Interviewer: How does a binder grip a surface where charged and greasy side chains sit side by side? That is the problem posed by the helices and strands of this BON domain-containing protein from Actinoplanes.

The target sequence is MHPIRGSDDGGQDADFDVTAWVAGLNADDRLADLAAEELSSDPRIRGSRLEISVQNGVVILQGELESEDAREAARRRAWSLPGIRDVCDVVITPMSGV

The starting nanobody, numbered sequentially along its chain, is QVQLVESGGGLVQAGGSLRLSCAASGRTDSIYRMGWFRQAQGKEREFVATIYVILGTTYYTNSVKGRFTISRDDATNTVYLQMNSLKPEDTAIYYCAARGNYIINGDKVRPPKMYWGQGTQVTVSS

The predicted pose of the binder on its target:
């Protein structure tokens, strides 16, 4: 599948409703790319599996991290991302409170 | 690996309705977005509709708003496209698509993959 490429000349076409709609979806993908890079590079965020997706500026964290400290680090790092609207943290950890 | 199988296409008169189905199987627990694209004879494939798996938010291309509805059944990993008030210009092969999560296992990052079905023909006659 080829990337969608506008064949038009640019500036005057910036107001196309269809183009803005597609760009909004691409913005989520770009935020997800950044989130994956940032979270994977943080040594405090450890676990067997972390899954990341973005919907309409909401970063969704799923999977299993080793501790509540790792989960909190992941949440804090996600909130620091540029353009983020919210964080949906559904990560599982072994045993709570300890 | 995710496999997508479309069904529900066919021939229908203008003004009629069809419901397309896309059943996902395999490792579907890492899919975050599913949707429909279509390709008319001699044209490029175009976006039709998408649904986010977790939050359920939907998006549609302008030409189908108010006529098409995308929905998902969590229990069966199946996405539907209800197509009402069909027009001859809706004639196309309709493809189901899915996009996966980023997955981090230790220090390995696996980027999202796009999965495609084989397509189902929709023909709208006047």

Designer: It has to cover the greasy parts while giving buried polar groups partners. All structures and binding changes here are computed, with no measurement to confirm them. Each design is compared with the baseline, the best so far.

Interviewer: The binder's Arg33 forms a salt bridge with target Asp29, and its Ile103 rests on target Arg49 and Glu51. How would Arg33→Lys/Ile103→Arg change the interaction?

Designer: It is predicted to weaken it. Lys33 pairs with target Asp15 and Asp29. Arg103 pairs with Glu51 but sits near the positive Arg49. That repulsion may outweigh the new salt bridges, though neither mutation is isolated.

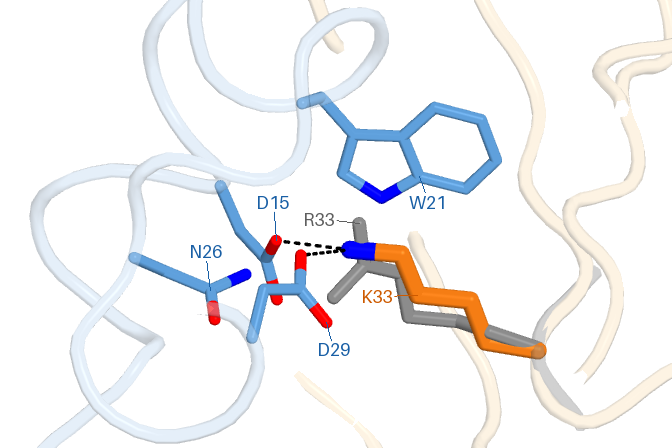
Arg33→Lys near target Asp15, Trp21 and Asp29, with the old side chain gray, the new one orange and target residues blue. These views use one predicted model apiece and draw its polar contacts as dashes; some don't hold up in repeat predictions, and the text doesn't count them.

Interviewer: Val109 in CDR3 only grazes target Ala36 and Ser40. Would Val109→Tyr be a step backward?

Designer: Yes, predicted binding worsens. No reliable pose emerges, so it is only a guess that the ring crowds the helix.

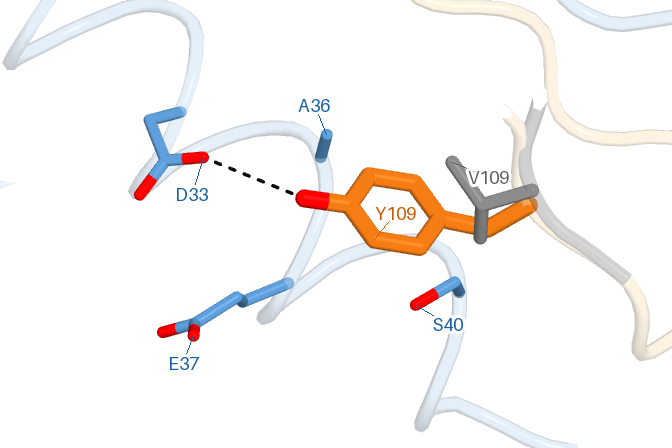
Val109→Tyr beside target Asp33, Ala36, Glu37 and Ser40.

Interviewer: The binder's own Asp29, in CDR1, lies near the like-charged target Glu51. Would Asp29→Gly mature affinity?

Designer: No, predicted affinity stays about flat. Glycine hardly reaches Glu51, and the repulsion it removes was perhaps mild.

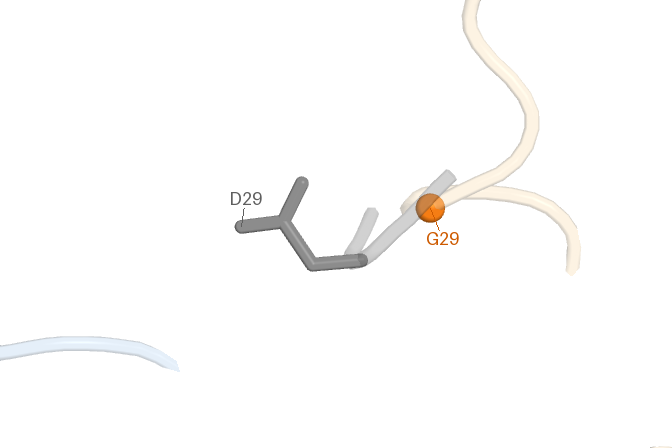
Asp29→Gly, with no target residue close enough to draw.

Interviewer: Asn101 in CDR3 hydrogen-bonds to target Glu51 and touches Ile52. Gain, loss or no change from Asn101→Asp?

Designer: A predicted loss, with an uncertain pose. Aspartate probably suffers from replacing a hydrogen-bond donor with a negative charge beside Glu51.

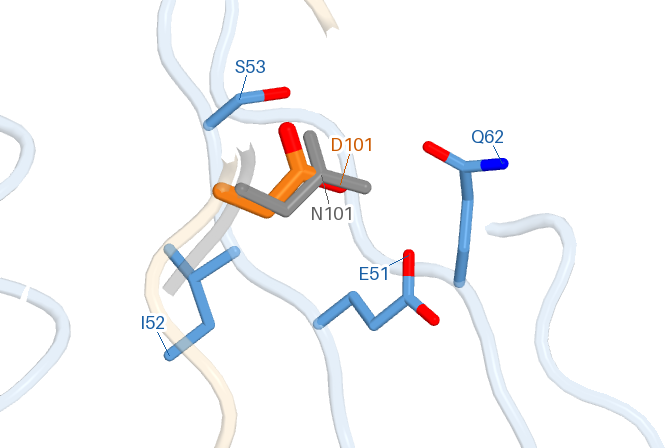
Asn101→Asp among target Glu51, Ile52, Ser53 and Gln62.

Interviewer: Thr57 in CDR2 hydrogen-bonds to target Gln55. What would Thr57→Ser do to the interaction?

Designer: Very little, by the prediction. Serine keeps the bond, suggesting threonine's methyl is dispensable.

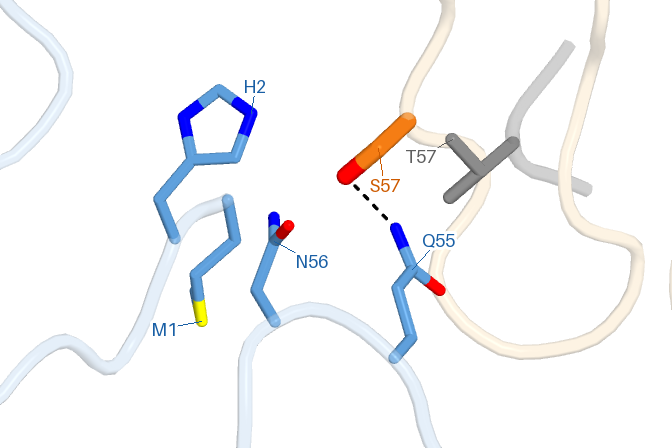
Thr57→Ser near target Gln55 and Asn56.

Interviewer: Ile54 in CDR2 leans on target Ile60, while Asn101 bonds to target Glu51. Would Ile54→Tyr/Asn101→Leu set the binder back?

Designer: Yes, predicted binding is far worse, and the pose is unresolved. Leucine cannot hydrogen-bond to Glu51 and tyrosine may be too bulky, but their effects cannot be separated.

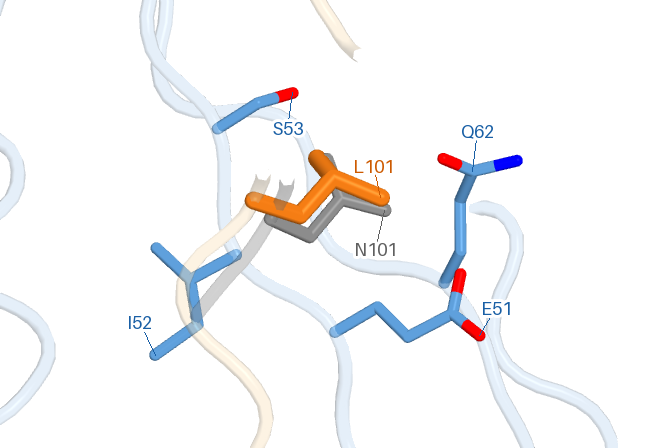
Asn101→Leu among target Glu51, Ile52, Ser53 and Gln62.

Interviewer: Leu55 in CDR2 lies against target Gln55 and Val58. Is Leu55→Asp an affinity-maturing change?

Designer: No, it erodes predicted affinity. There is no dependable pose, but a carboxylate would plausibly be costly to strip of water against a greasy patch.

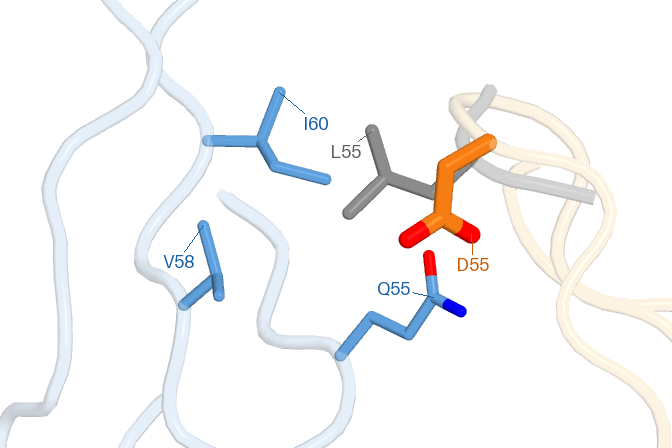
Leu55→Asp, laid onto the earlier pose, near target Gln55, Val58 and Ile60.

Interviewer: Tyr52 in CDR2 touches target Leu25 and Gln55 and hydrogen-bonds to Asp28. Ile103 covers target Arg49 and Glu51. Gain, loss or no change from Tyr52→Phe/Ile103→Gly?

Designer: A computed loss. Phe52 keeps only Gln55, Gly103 merely brushes target Leu50 and Glu51, and the binder's Asn101 loses its bond to Glu51. Glycine may loosen CDR3, though either mutation could contribute.

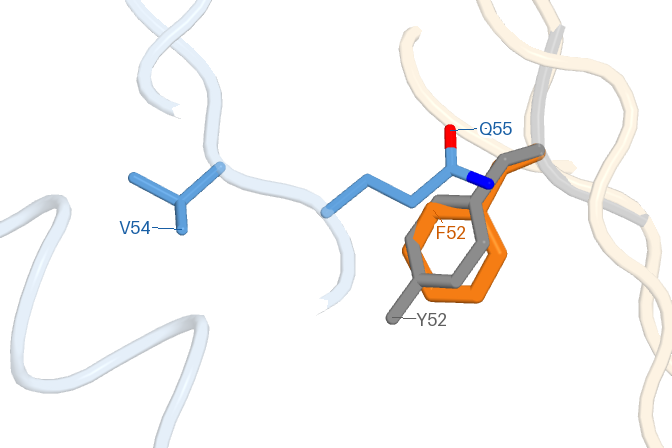
Tyr52→Phe near target Val54 and Gln55, with the old binder laid onto the new pose.

Interviewer: With that tyrosine still contacting target Leu25, Asp28 and Gln55, how would Tyr52→Val affect the interaction?

Designer: It is expected to weaken it. The pose is uncertain, but valine probably lacks the ring's reach and broad face.

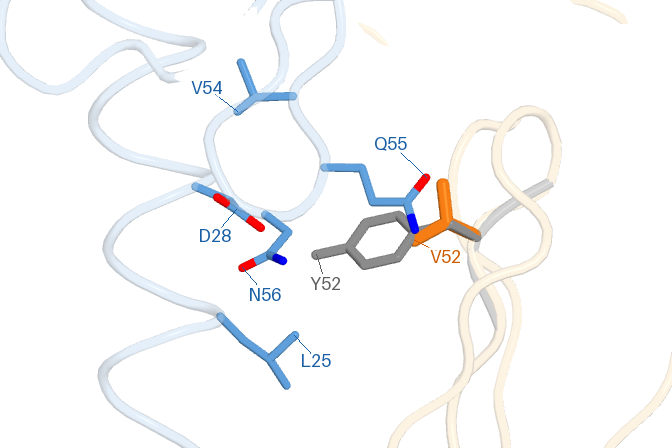
Tyr52→Val, laid onto the earlier pose, near target Leu25, Asp28 and Gln55.

Interviewer: Arg110 in CDR3 has no consistent partner on the target. Would Arg110→Glu be a step backward?

Designer: No, in the predictions it is more like standing still. Glutamate finds no lasting partner either, which may be why reversing the charge matters so little.

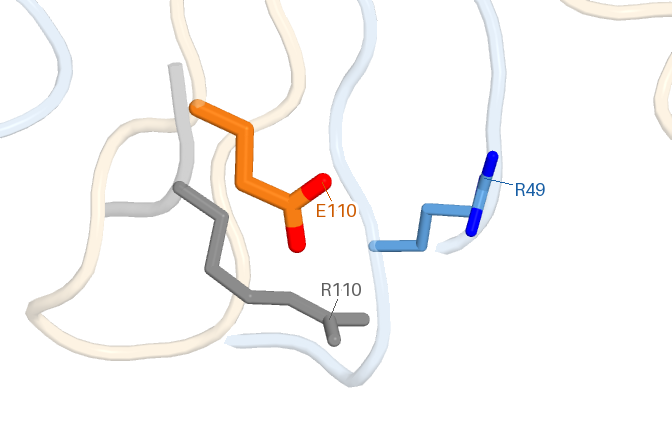
Arg110→Glu near target Arg49.

Interviewer: Ile103 still sits on target Arg49 and Glu51. Would Ile103→Leu count as affinity maturation?

Designer: No, modelled affinity falls, and no trustworthy pose appears. Isoleucine branches at its beta carbon, which favors an extended backbone. Leucine does not, so it may support this strand-like stretch less well.

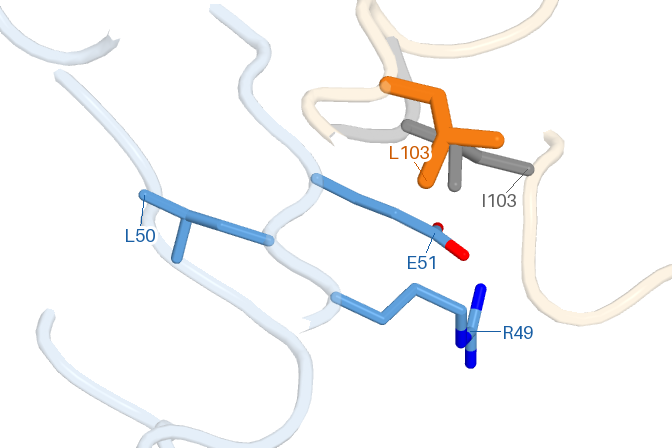
Ile103→Leu beside target Arg49, Leu50 and Glu51.

Interviewer: Tyr32 in CDR1 hydrogen-bonds to target Asp29 and touches Ser53, while Thr57 bonds to target Gln55. Gain, loss or no change from Tyr32→Phe/Thr57→Asp?

Designer: A predicted gain, and this becomes the baseline. Phe32 gives up the Asp29 bond but lies along target Ser53, Val54 and Gln55. Asp57 keeps the bond to Gln55 and also nestles against it. The ring may settle better without its hydroxyl, and aspartate is a good acceptor for an amide, but the credit belongs to the pair.

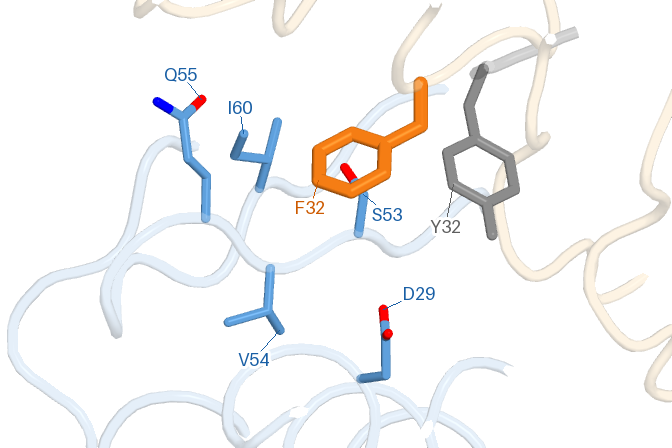
Tyr32→Phe near target Asp29, Ser53, Val54 and Gln55.

Interviewer: In this baseline, Tyr52 contacts only target Gln55. How would Tyr52→Phe alone change the interaction?

Designer: It would weaken it, according to the prediction. Phe52 touches target Leu25 and Gln55, while the binder's Arg33 and Arg99 lose hydrogen bonds to the backbone of target Trp21 and Val22. The local contacts don't explain the decline.

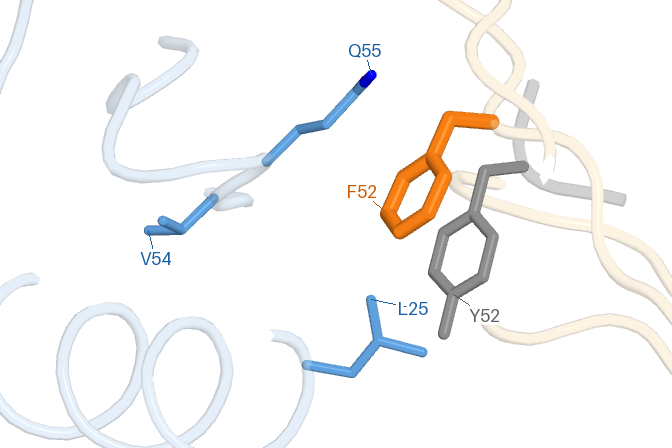
Tyr52→Phe near target Leu25, Val54 and Gln55.

Interviewer: Arg33 in CDR1 now lies against target Trp21, bonds to its backbone and pairs with target Asp29. Would Arg33→Val be a step backward?

Designer: No, a predicted step forward, and it joins the baseline. Val33 makes no steady target contact, and several binder contacts with target Val22 disappear, but the binder's Arg99 takes up the salt bridge to Asp29. Perhaps one arginine serves that acid better than two crowded nearby.

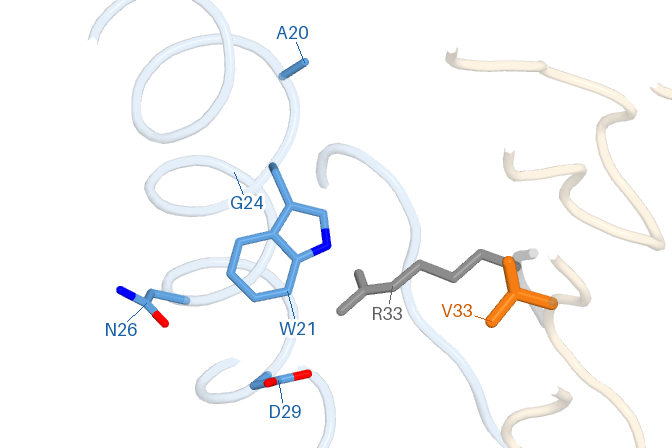
Arg33→Val near target Trp21, Asn26 and Asp29.

Interviewer: Would Ile103→Val, at the contact with target Arg49 and Glu51, mature affinity?

Designer: No, computed affinity holds roughly level, so isoleucine stays. Valine keeps both contacts and is also beta-branched, supporting the idea that shape matters here.

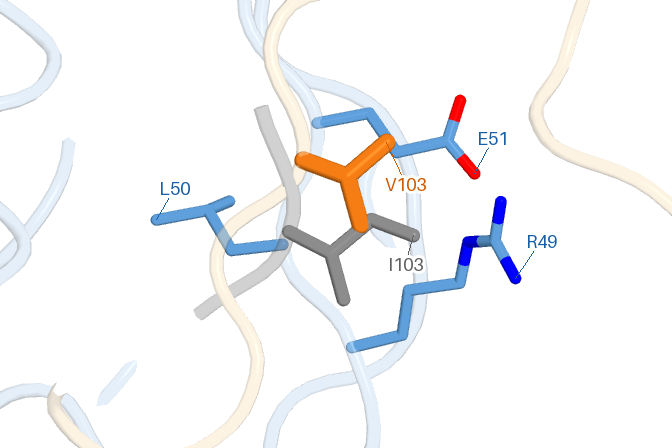
Ile103→Val beside target Arg49, Leu50 and Glu51.

Interviewer: Asn101 now hydrogen-bonds to target Glu51, Ser53 and Gln62. Gain, loss or no change from Asn101→Ser?

Designer: A modelled loss. Serine still touches Glu51 but makes none of those bonds, and the binder's Ser30 loses its own bond to Glu51. The network seems to need an amide's reach and its ability to both donate and accept.

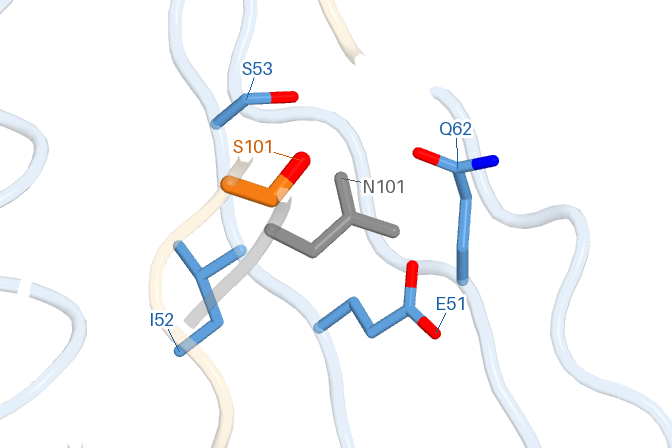
Asn101→Ser among target Glu51, Ile52, Ser53 and Gln62.

Interviewer: In CDR3, Tyr102 touches target Ala32, Asp33, Ala36 and Ile52, with a hydrogen bond to Asp33. Ile104 meets target Ala36, Ser40, Leu50 and Ile52. Their backbones pair with Ile52 and Leu50, respectively. How would Tyr102→Val/Ile104→Leu change the interaction?

Designer: It is predicted to weaken it. The backbone bonds survive, but Val102 loses Asp33 and Ala36, and Leu104 trades Ala36 and Ile52 for target Leu39. Together they seem to fill the groove between helix and strand less well.

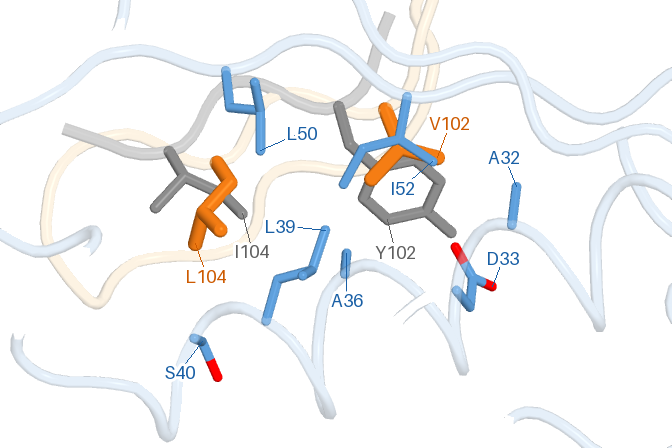
Tyr102→Val/Ile104→Leu against target Ala32, Asp33, Ala36, Leu39, Leu50 and Ile52.

Interviewer: Tyr52 rests on target Gln55, and Ile103 on target Arg49 and Glu51. Would Tyr52→Phe/Ile103→Val set the binder back?

Designer: No, predicted binding is about the same, and the baseline stands. Both replacements keep those contacts. Since Phe52 lost ground in an earlier baseline, the hydroxyl's value may depend on its surroundings.

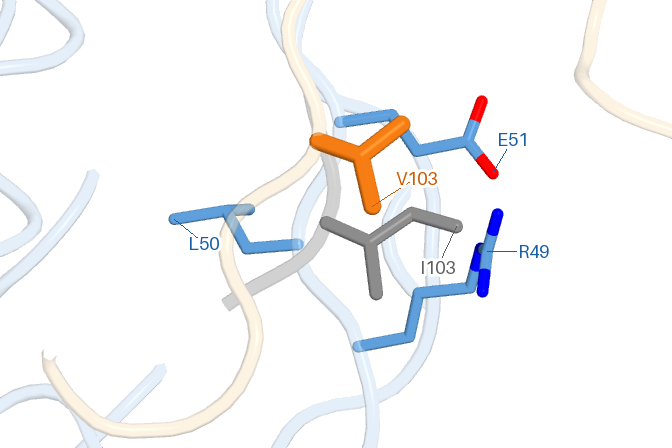
Ile103→Val next to target Arg49, Leu50 and Glu51.

Interviewer: Phe32 spans target Ser53, Val54 and Gln55, and Ile104 fills the groove by target Ala36, Ser40, Leu50 and Ile52. Would Phe32→Leu/Ile104→Thr be affinity-maturing?

Designer: No, predicted affinity drops steeply. Leu32 keeps only Ser53, Thr104 keeps only its backbone bond to Leu50, and the binder's Tyr102 loses its bond to target Asp33. Shrinking two nonpolar contacts at once is the likely cause, with the shares unknown.

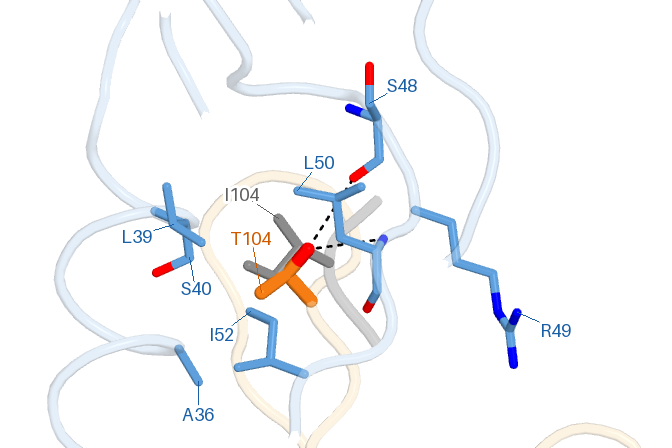
Ile104→Thr near target Ala36, Ser40, Leu50 and Ile52.

Interviewer: Which design comes out best overall?

Designer: The one carrying Tyr32→Phe/Arg33→Val/Thr57→Asp. It is predicted to bind far better than the start, with moderate confidence in its interface.

Its sequence is QVQLVESGGGLVQAGGSLRLSCAASGRTDSIFVMGWFRQAQGKEREFVATIYVILGDTYYTNSVKGRFTISRDDATNTVYLQMNSLKPEDTAIYYCAARGNYIINGDKVRPPKMYWGQGTQVTVSS

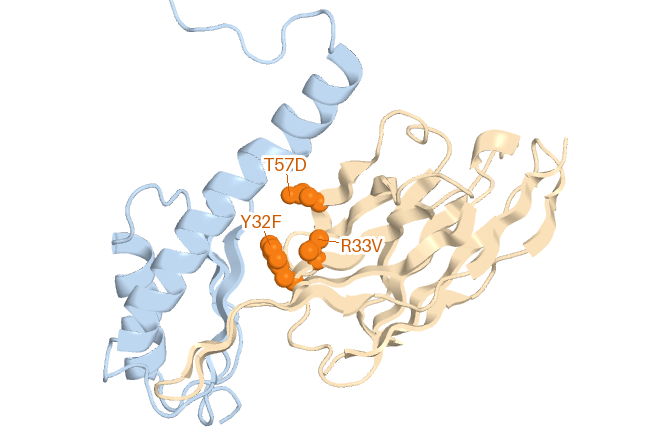
The final complex, target pale blue and binder pale orange, with side chains that differ from the start as orange spheres.

Interviewer: So what does this target want from a binder?

Designer: The predictions favor a CDR3 that pairs its backbone with target Leu50 and Ile52, placing Tyr102 and Ile104 in the groove beside the helix. They favor a neutral amide at binder position 101 for target Glu51, Ser53 and Gln62, and beta-branched isoleucine or valine at 103.

Further along the target's strands, they favor aromatic rings at binder positions 32 and 52, aliphatic side chains at 54 and 55 over target Ile60 and Val58, and a hydrogen-bonding partner for target Gln55 at 57. Valine is preferred to arginine at binder position 33, leaving target Asp29 to the binder's Arg99.

They disfavor acids at binder positions 55 and 101, tyrosine at 109, leucine at 103, and designs that shrink the groove-filling side chains.